# Mutating a nanobody against a PaaI family thioesterase

The target was a PaaI family thioesterase from Syntrophomonadaceae: MNSGVNEKLFVLIRDSISKTPFYNLLGLTLNELGPGFAEIGIVTRPEHTNPLGLIHGGVYMAMADAAMGNAVRSLGVKAVTVECSTSLIAASGLNEKMVAQGKVLKAGKSLFFVEASLFCGDKLIAHSKGTFYKAGDIDI

The starting binder was a 116-residue nanobody: QLQLVESGGGLVQAGGSLRLSCTASGSTFSMGWFRQGPGKEREFVAVITSNEFYIYYVDSVKGRFTISRDNAKNTLYLQMNSLKSEDTAVYYCAARSLSQLPDKYWGKGTRVTVSS

The two are predicted to dock like this:
């Protein structure tokens, strides 16, 4: 869903996410994009599990980074991750819809400060903060 | 699956106010308003997340429209003040389900007509 981003930029970001090998490996999808906001979704599968049969902490971290990074990209910015710090609050099960909602807190000239909240249903399962570096502008 | 029912549309004079409502049959992540004017494509109006983590308005309605929600009632609101003739449209509620896939759903719309 496009919630207020320039349509050419929205299409570019949606298509780039669908073609990203790491996102395809995990099964990440773009659910929603707004100016300074992104929601990334997954449906959990056995391939996402750790040795205990729980969802691997790396999945939460990857979703948080994707949500925060694409929230920055929604402002027309090419960005690279500088820092992503994620607190893993609750476990999630298999065959469940998980979402990561990223929001830009501060858009500086070179640095972008971002947060993400991860949910399974209405339950907060992880929270993240991140810093991103502007590597350029997105050509549309 | 998820059902969305809009209400509160009607005829109003320019400068007037209306409050739209949208009731969802279940819990949602984001909810938003879109509108389609005569002979135009559907356009984004406003969005709000379930925890109000993110709220955004299209520039043409900033300062005049207020989006809000009551999660206990699964209800979305749009308070429209200082209405202009260019606000004349069918207003659609959109929502994303917490648990269902596909997760995007639309209402049937409610008509708003602003007379001069």
């Amino acid at each position: 869903m496009n919630s207020g981003v320039n349509e050419k930029l929205f299409v570019l970001i949606r298509d780039s996410i669908s073609k990203t090998p790491f996102y395809n490996l995990l099964g990440l999808t773009l659910n929603e994009l707004g100016p300074g906001f992104a929601e990334i979704g997954i449906v959990t599968r056995p391939e996402h599990t750790n040795p205990l049969g729980l969802i691997h902490g790396g999945v939460y971290m990857a979703m948080a980074d994707a949500a925060m990074g694409n929230a920055v990209r929604s402002l027309g910015v090419k960005a690279v991750t500088v820092e992503c710090s994620t607190s893993l609050i609750a476990a999630s099960g298999l065959n469940e819809k998980m979402v990561a909602q990223g929001k830009v807190l501060k858009a500086g000239k070179s640095l972008f400060f971002v947060e993400a909240s991860l949910f399974c249903g209405d339950k907060l399962i992880a929270h993240s903060k991140g810093t991103f570096y502007k590597a350029g502008d997105i050509d549309i | 699956q998820l059902q969305l029912v809009e209400s509160g549309g009607g005829l109003v004079q320019a400068g007037g106010s209306l409050r739209l409502s949208c009731t969802a049959s279940g819990s949602t992540f984001s909810m938003g308003w879109f509108r389609q004017g005569p002979g135009k494509e559907r356009e984004f109006v406003a969005v709000i997340t379930s925890n109000e983590f993110y709220i955004y308005y299209v520039d043409s309605v900033k300062g005049r429209f207020t989006i809000s929600r009551d999660n206990a009632k699964n209800t979305l609101y749009l308070q429209m003040n200082s209405l202009k003739s260019e606000d004349t449209a069918v207003y659609y509620c959109a929502a994303r389900s917490l648990s269902q896939l596909p997760d995007k759903y639309w209402g049937k719309g409610t008509r708003v007509t602003v007379s001069s």

The site spanned several target strands and their neighboring loops. At one side, binder Thr49, Phe53 and Tyr54 gathered around target Phe37. Nearby, binder Arg96 formed salt bridges with target Glu32 and Glu39, and binder Ser30 hydrogen-bonded to the same Glu32. The binder loop following Arg96 lay along target Lys97, while framework residues met the target's N-terminus.

Residues are numbered sequentially along each chain, without an antibody numbering scheme. All structures and mutation effects described here were predicted by computer rather than measured. Each mutant was made from, and compared with, the baseline, meaning the best design up to that point.

## 1. Tyr54 to Trp

Changing binder Tyr54 to Trp was computed to be neutral, so the baseline stood. Tyrosine had rested against target Gly34, Pro35 and Phe37 and hydrogen-bonded to the Pro35 backbone. Tryptophan lost that bond but kept the packing and also reached target Ser3 and Lys103. Its broader ring may have made up for the missing bond.

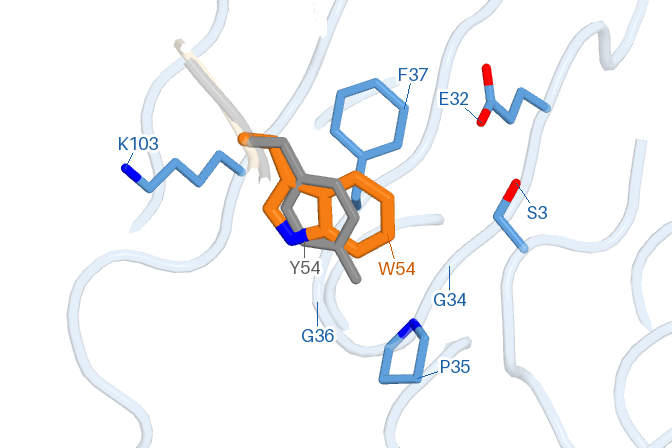
Binder Tyr54 (gray) to Trp (orange), with target residues in blue, including Gly34, Pro35 and Phe37. Each close-up shows one of several predicted models, with close polar atoms joined by dashes; the discussion ignores those that don't recur across predictions.

## 2. Phe53 to Leu

The binder mutation Phe53 to Leu was computed to be unfavorable and was dropped. Phenylalanine had lain against target Phe37, Gln101, Gly102, Lys103 and Glu115, with a backbone hydrogen bond to Lys103. The mutant could not be placed reliably on the target, so its contacts were unknown. Branched leucine may have fitted this patch less well than a flat ring.

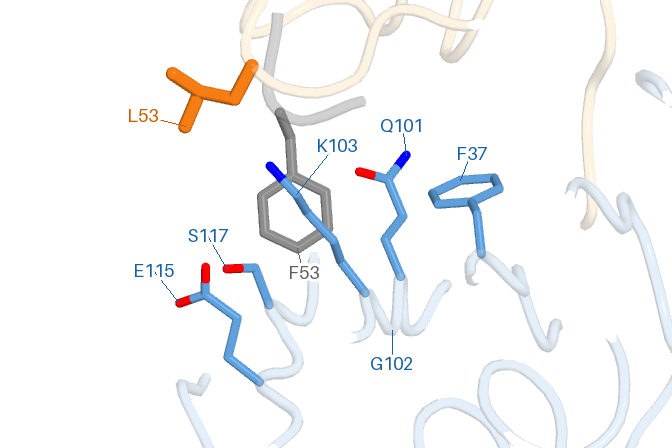
Binder Phe53 to Leu, overlaid on the earlier pose beside target Phe37, Gln101 and Lys103.

## 3. Phe53 to Val

Mutating binder Phe53 to Val was computed to be unfavorable, and phenylalanine stayed. Again no dependable binding position emerged to compare with the ring's contacts around target Phe37 and Lys103. Together, the two mutants suggested that hydrophobicity alone was not enough at this position in the starting design.

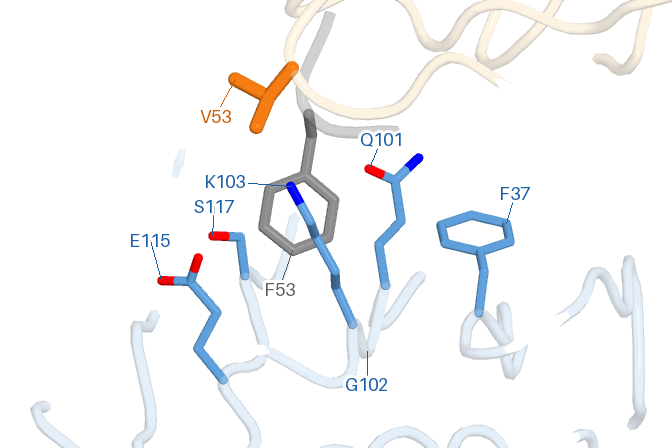
Binder Phe53 to Val, overlaid on the earlier pose near target Phe37, Lys103 and Glu115.

## 4. Lys104 to Val

Binder Lys104 to Val was computed to be favorable, and this mutant became the baseline. Both side chains touched target Met1, and nonpolar valine was plausibly the better neighbor for methionine. Elsewhere, binder Tyr54 stopped packing against target Pro35, and binder Asp103 lost its salt bridge to target Lys97, so the contacts explained the gain only in part.

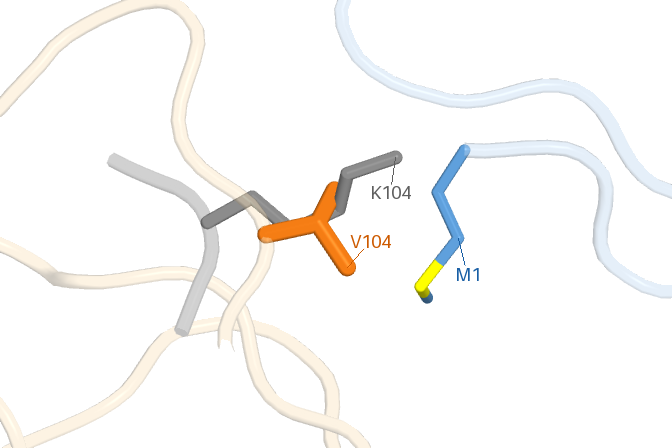
Binder Lys104 to Val next to target Met1.

## 5. Ser50 to Arg

The change of binder Ser50 to Arg was computed to be strongly favorable and was carried forward. Serine had made no consistent contact with the target. The much longer, positively charged arginine lay against target Asp122, a loop residue, and formed a salt bridge with it. This new charge pair was the likeliest source of the gain, although binder Tyr54 also regained its packing against target Pro35.

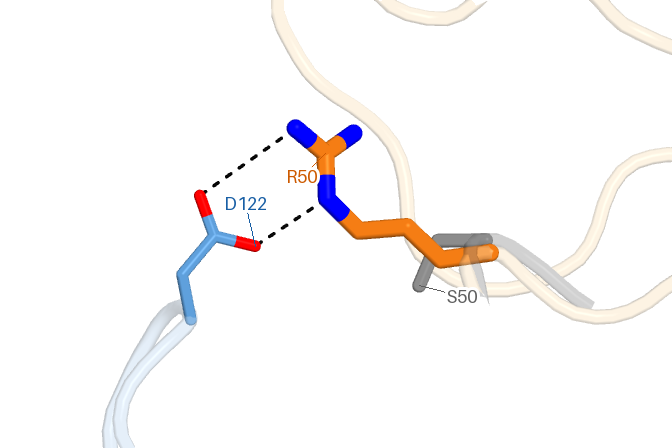
Binder Ser50 to Arg beside target Asp122.

## 6. Val47 to Tyr

Changing binder Val47 to Tyr was computed to be unfavorable, so valine remained. Valine had touched target Ser3, whereas tyrosine extended to target Glu32 and Phe37 as well. Binder Phe29 gained contacts too, but binder Ser30 lost its hydrogen bond to target Glu32, and binder Tyr54 lost its packing against target Gly34 and Pro35. The bulky ring appeared to disturb interactions worth more than those it added.

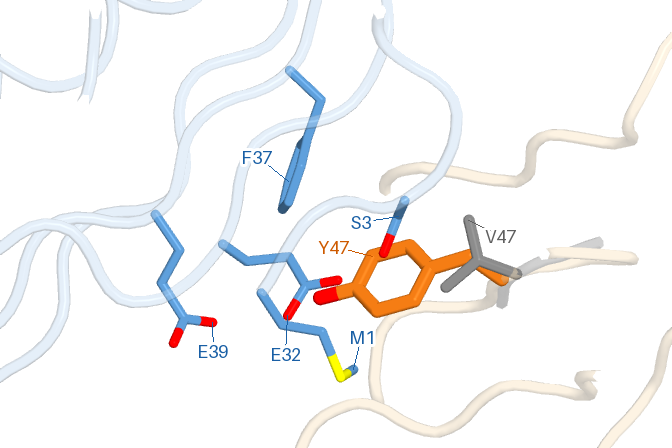
Binder Val47 to Tyr among target Ser3, Glu32 and Phe37.

## 7. Ser30 to Tyr

For binder Ser30 to Tyr, the effect was computed to be strongly unfavorable, and the mutant was set aside. Serine's hydroxyl had hydrogen-bonded to target Glu32. No trustworthy arrangement was predicted for the mutant, but tyrosine holds its hydroxyl at the far end of a large ring and probably could not make that bond in the same space.

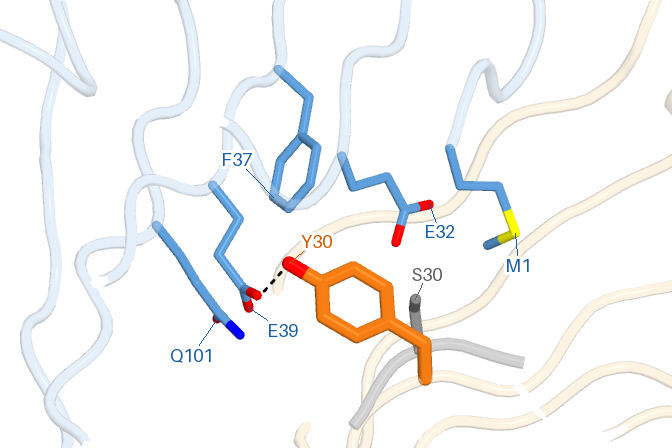
Binder Ser30 to Tyr with target Glu32, Phe37 and Glu39.

## 8. Tyr54 to Thr

Mutating binder Tyr54 to Thr was computed to be strongly unfavorable, leaving the baseline unchanged. The mutant's position on the target was too uncertain to assign contacts. Since tryptophan had been tolerated without the hydrogen bond to target Pro35, the likelier problem was the loss of a broad ring covering target Gly34, Pro35 and Phe37.

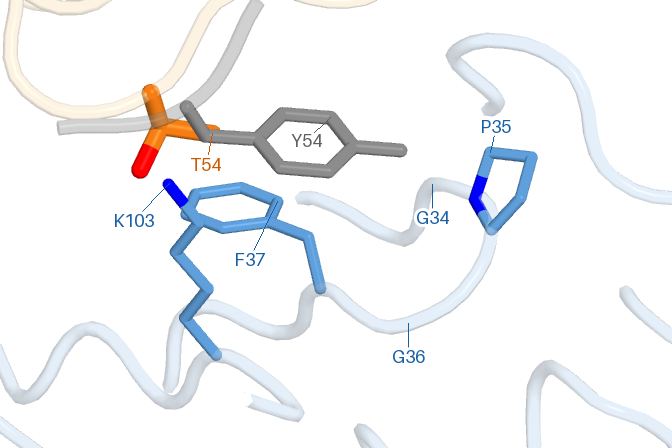
Binder Tyr54 to Thr beside target Gly34, Pro35 and Phe37.

## 9. Arg50 to Tyr, Asn51 to Tyr and Gln100 to Tyr

A mutant combining binder Arg50 to Tyr, Asn51 to Tyr and Gln100 to Tyr was computed to be strongly unfavorable and was discarded. Binder Tyr50 only grazed target Asp122, and the salt bridge was gone. Binder Tyr51 settled against target Phe119, which asparagine had hardly reached, and hydrogen-bonded to the backbone of target Asp122. Binder position 100 had marginal contact with target Lys97 before and after. Losing the charge pair was a plausible cause, but the three mutations could not be judged separately.

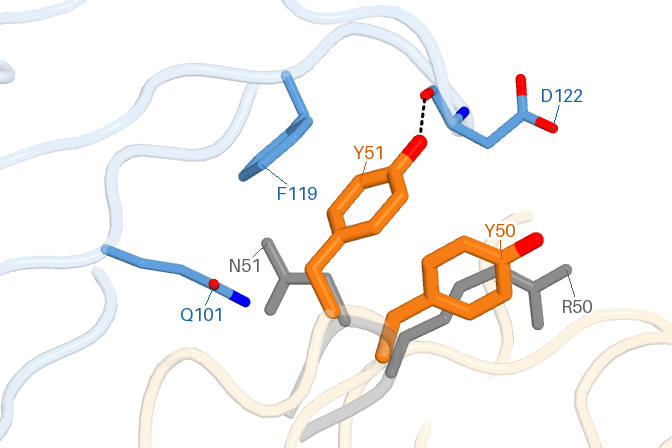
Binder Arg50 to Tyr and Asn51 to Tyr near target Gln101, Phe119 and Asp122.

## 10. Leu98 to Ile

Binder Leu98 to Ile was computed to be favorable and entered the baseline. Leucine had touched target Gly121, and isoleucine reached both Gly121 and Asp122. Binder Phe29 and Arg96 gained packing against target Phe119 and Glu32, respectively. Meanwhile, binder Arg50 lost its packing against target Asp122 while keeping the salt bridge, and binder Ser99 lost a backbone hydrogen bond to target Lys97. Moving the side chain's branch closer to the backbone may have seated the loop better.

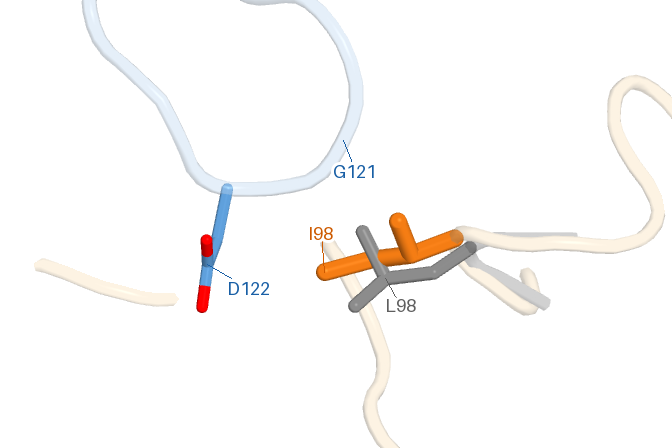
Binder Leu98 to Ile beside target Gly121 and Asp122.

## 11. Leu101 to Pro

The mutation of binder Leu101 to Pro was computed to be unfavorable, and the baseline stood. Leucine had rested against target Lys97 and made a backbone hydrogen bond to it. Proline, which restricts the backbone and has no amide hydrogen to donate, made no lasting target contact. Binder Asn51 gained a hydrogen bond to target Gln101, but binder Phe29 lost contact with target Val99 and Phe119, as did binder Ile98 with target Gly121. In this sequence, too little seemed to replace the lost interactions.

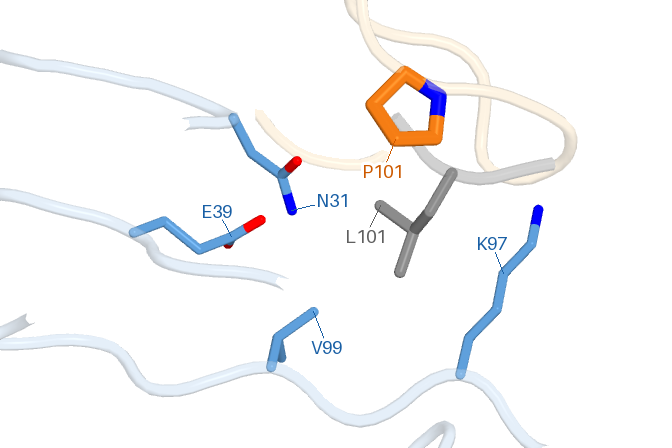
Binder Leu101 to Pro with target Asn31, Lys97 and Val99.

## 12. Phe29 to Gln, Ser97 to Asp and Leu101 to Pro

Together, binder Phe29 to Gln, Ser97 to Asp and Leu101 to Pro were computed to be favorable, and all three were carried forward. Binder Gln29 lacked phenylalanine's contacts with target Val99 and Phe119, and binder position 97 had no consistent contact before or after. Binder Pro101 gave up leucine's interactions with target Lys97 and only brushed target Thr29 and Asn31.

The new bonds came from unchanged residues. Binder Asn51 hydrogen-bonded to target Gln101, the backbone of binder Ile98 to target Lys97, and binder Gln100 to target Thr29, although packing against target Pro35 and Gly121 was reduced. The loop had probably settled differently. Proline alone had been unfavorable, so the gain depended on at least one of the accompanying mutations, but which one was unresolved.

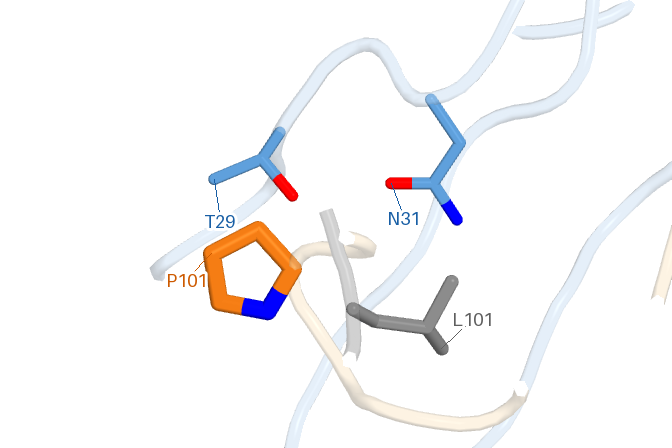
Binder Leu101 to Pro near target Thr29 and Asn31, with the old binder overlaid on the new pose.

## 13. Phe53 to Glu

Changing binder Phe53 to Glu was computed to be neutral, and phenylalanine was retained. Glutamate lost the ring's packing against target Phe37, Gln101, Lys103 and Glu115 but preserved the backbone hydrogen bond to Lys103. A ring was therefore dispensable in this baseline. Attraction to target Lys103 may have compensated, though no salt bridge appeared, or the interface may have grown more tolerant since leucine and valine were tried.

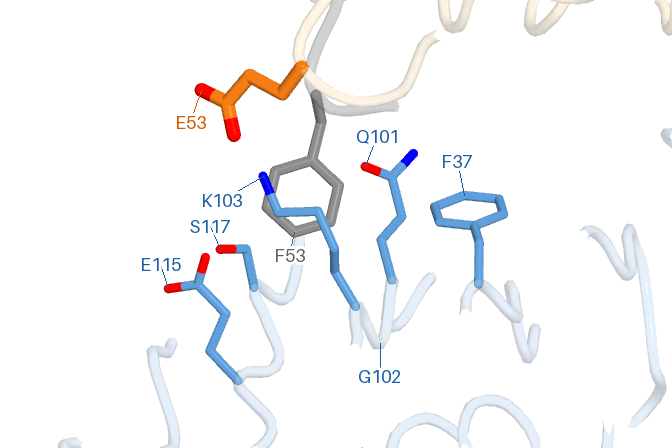
Binder Phe53 to Glu among target Phe37, Gln101, Lys103 and Glu115.

## 14. Tyr54 to Asp

Binder Tyr54 to Asp was computed to be strongly unfavorable and was not kept. Aspartate formed a salt bridge with target Lys103 but lost the packing against target Gly34 and Phe37 and the hydrogen bond to target Pro35. Binder Asn51 also lost its bond to target Gln101, and binder Phe53 its packing against target Phe37 and Gln101. A charge pair apparently could not replace a ring that also helped position its neighbors.

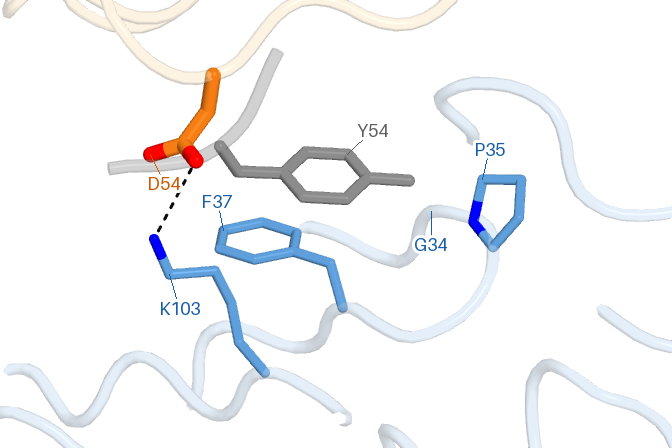
Binder Tyr54 to Asp with target Gly34, Pro35, Phe37 and Lys103.

## 15. Asp97 to Ser, Ile98 to Phe and Gln100 to Ala

The combination of binder Asp97 to Ser, Ile98 to Phe and Gln100 to Ala was computed to be neutral, so none was adopted. Binder position 97 still had no regular partner, and binder Phe98 only skimmed target Lys97, without isoleucine's backbone hydrogen bond. Binder Gln100 had hydrogen-bonded to target Thr29 and Asn31 and lain against target Gly41, Ile42, Val43 and Lys97, whereas alanine scarcely reached the last two. The contacts did not explain why these losses were tolerated.

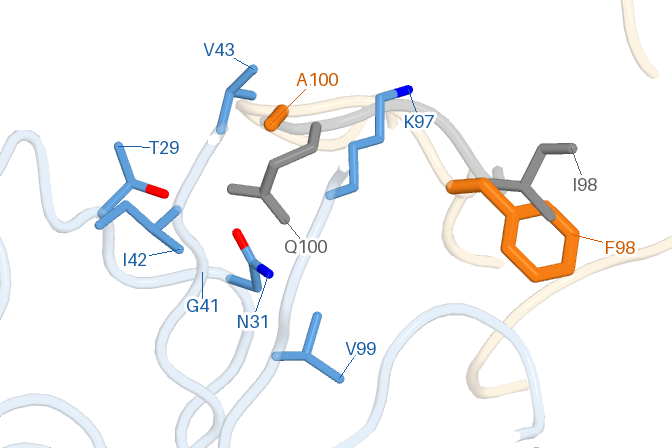
Binder Ile98 to Phe and Gln100 to Ala near target Thr29, Asn31, Val43 and Lys97.

## 16. Tyr54 to Trp

On this baseline, binder Tyr54 to Trp was computed to be neutral, and tyrosine stayed. Tryptophan kept the packing against target Gly34 and Phe37, and traded the hydrogen bond for packing against target Ser3, Pro35 and Lys103. This supported the inference that an aromatic surface mattered more here than the hydroxyl.

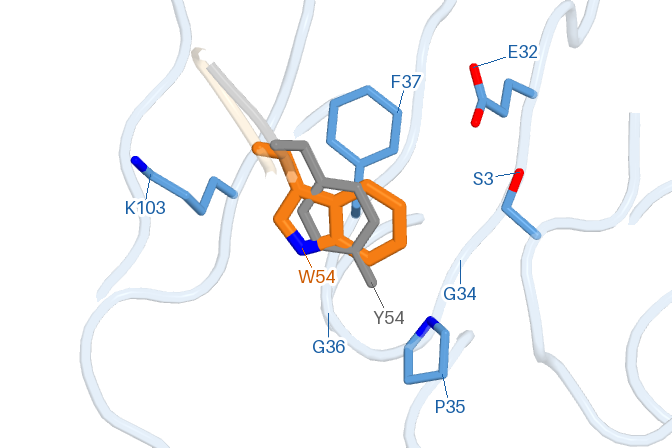
Binder Tyr54 to Trp beside target Ser3, Gly34, Pro35, Phe37 and Lys103.

## The best design and what the predictions favored

Mutant 12 was the best design overall: QLQLVESGGGLVQAGGSLRLSCTASGSTQSMGWFRQGPGKEREFVAVITRNEFYIYYVDSVKGRFTISRDNAKNTLYLQMNSLKSEDTAVYYCAARDISQPPDVYWGKGTRVTVSS

It carried Phe29 to Gln, Ser50 to Arg, Ser97 to Asp, Leu98 to Ile, Leu101 to Pro and Lys104 to Val. It was computed to be far more favorable than the start, and its interface was predicted with confidence.

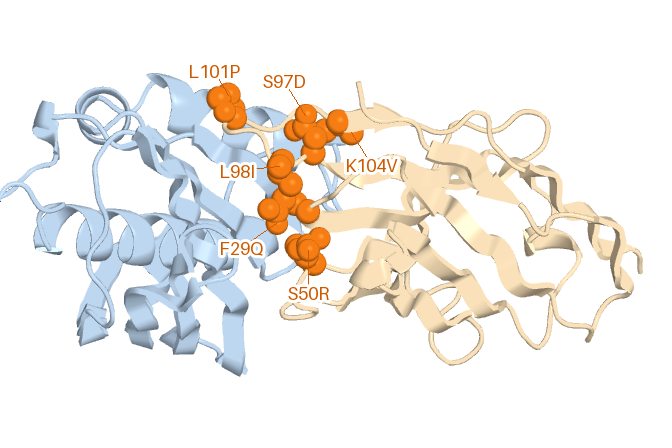
The whole final complex, with the target pale blue, the binder pale orange and side chains that differ from the start as orange spheres.

The predictions most clearly favored an aromatic ring at binder position 54 over target Gly34 and Phe37, arginine at binder position 50 paired with target Asp122, and a small hydrogen-bonding serine at binder position 30 facing target Glu32. Binder Arg96 bridged target Glu32 and Glu39 in both the starting and best designs, although it was never varied. Valine was preferred to lysine at binder position 104, beside target Met1, and isoleucine to leucine at binder position 98. Binder position 53 accepted phenylalanine or glutamate in the best design, each with a backbone hydrogen bond to target Lys103.

On the binder, the predictions disfavored bulky tyrosine at positions 30 and 47, short polar side chains at 54, leucine or valine at 53 in the starting design, and tyrosines placed together at 50, 51 and 100. Proline at 101 was unfavorable alone yet belonged to a favorable combination, so it had to be judged with the mutations that accompanied it.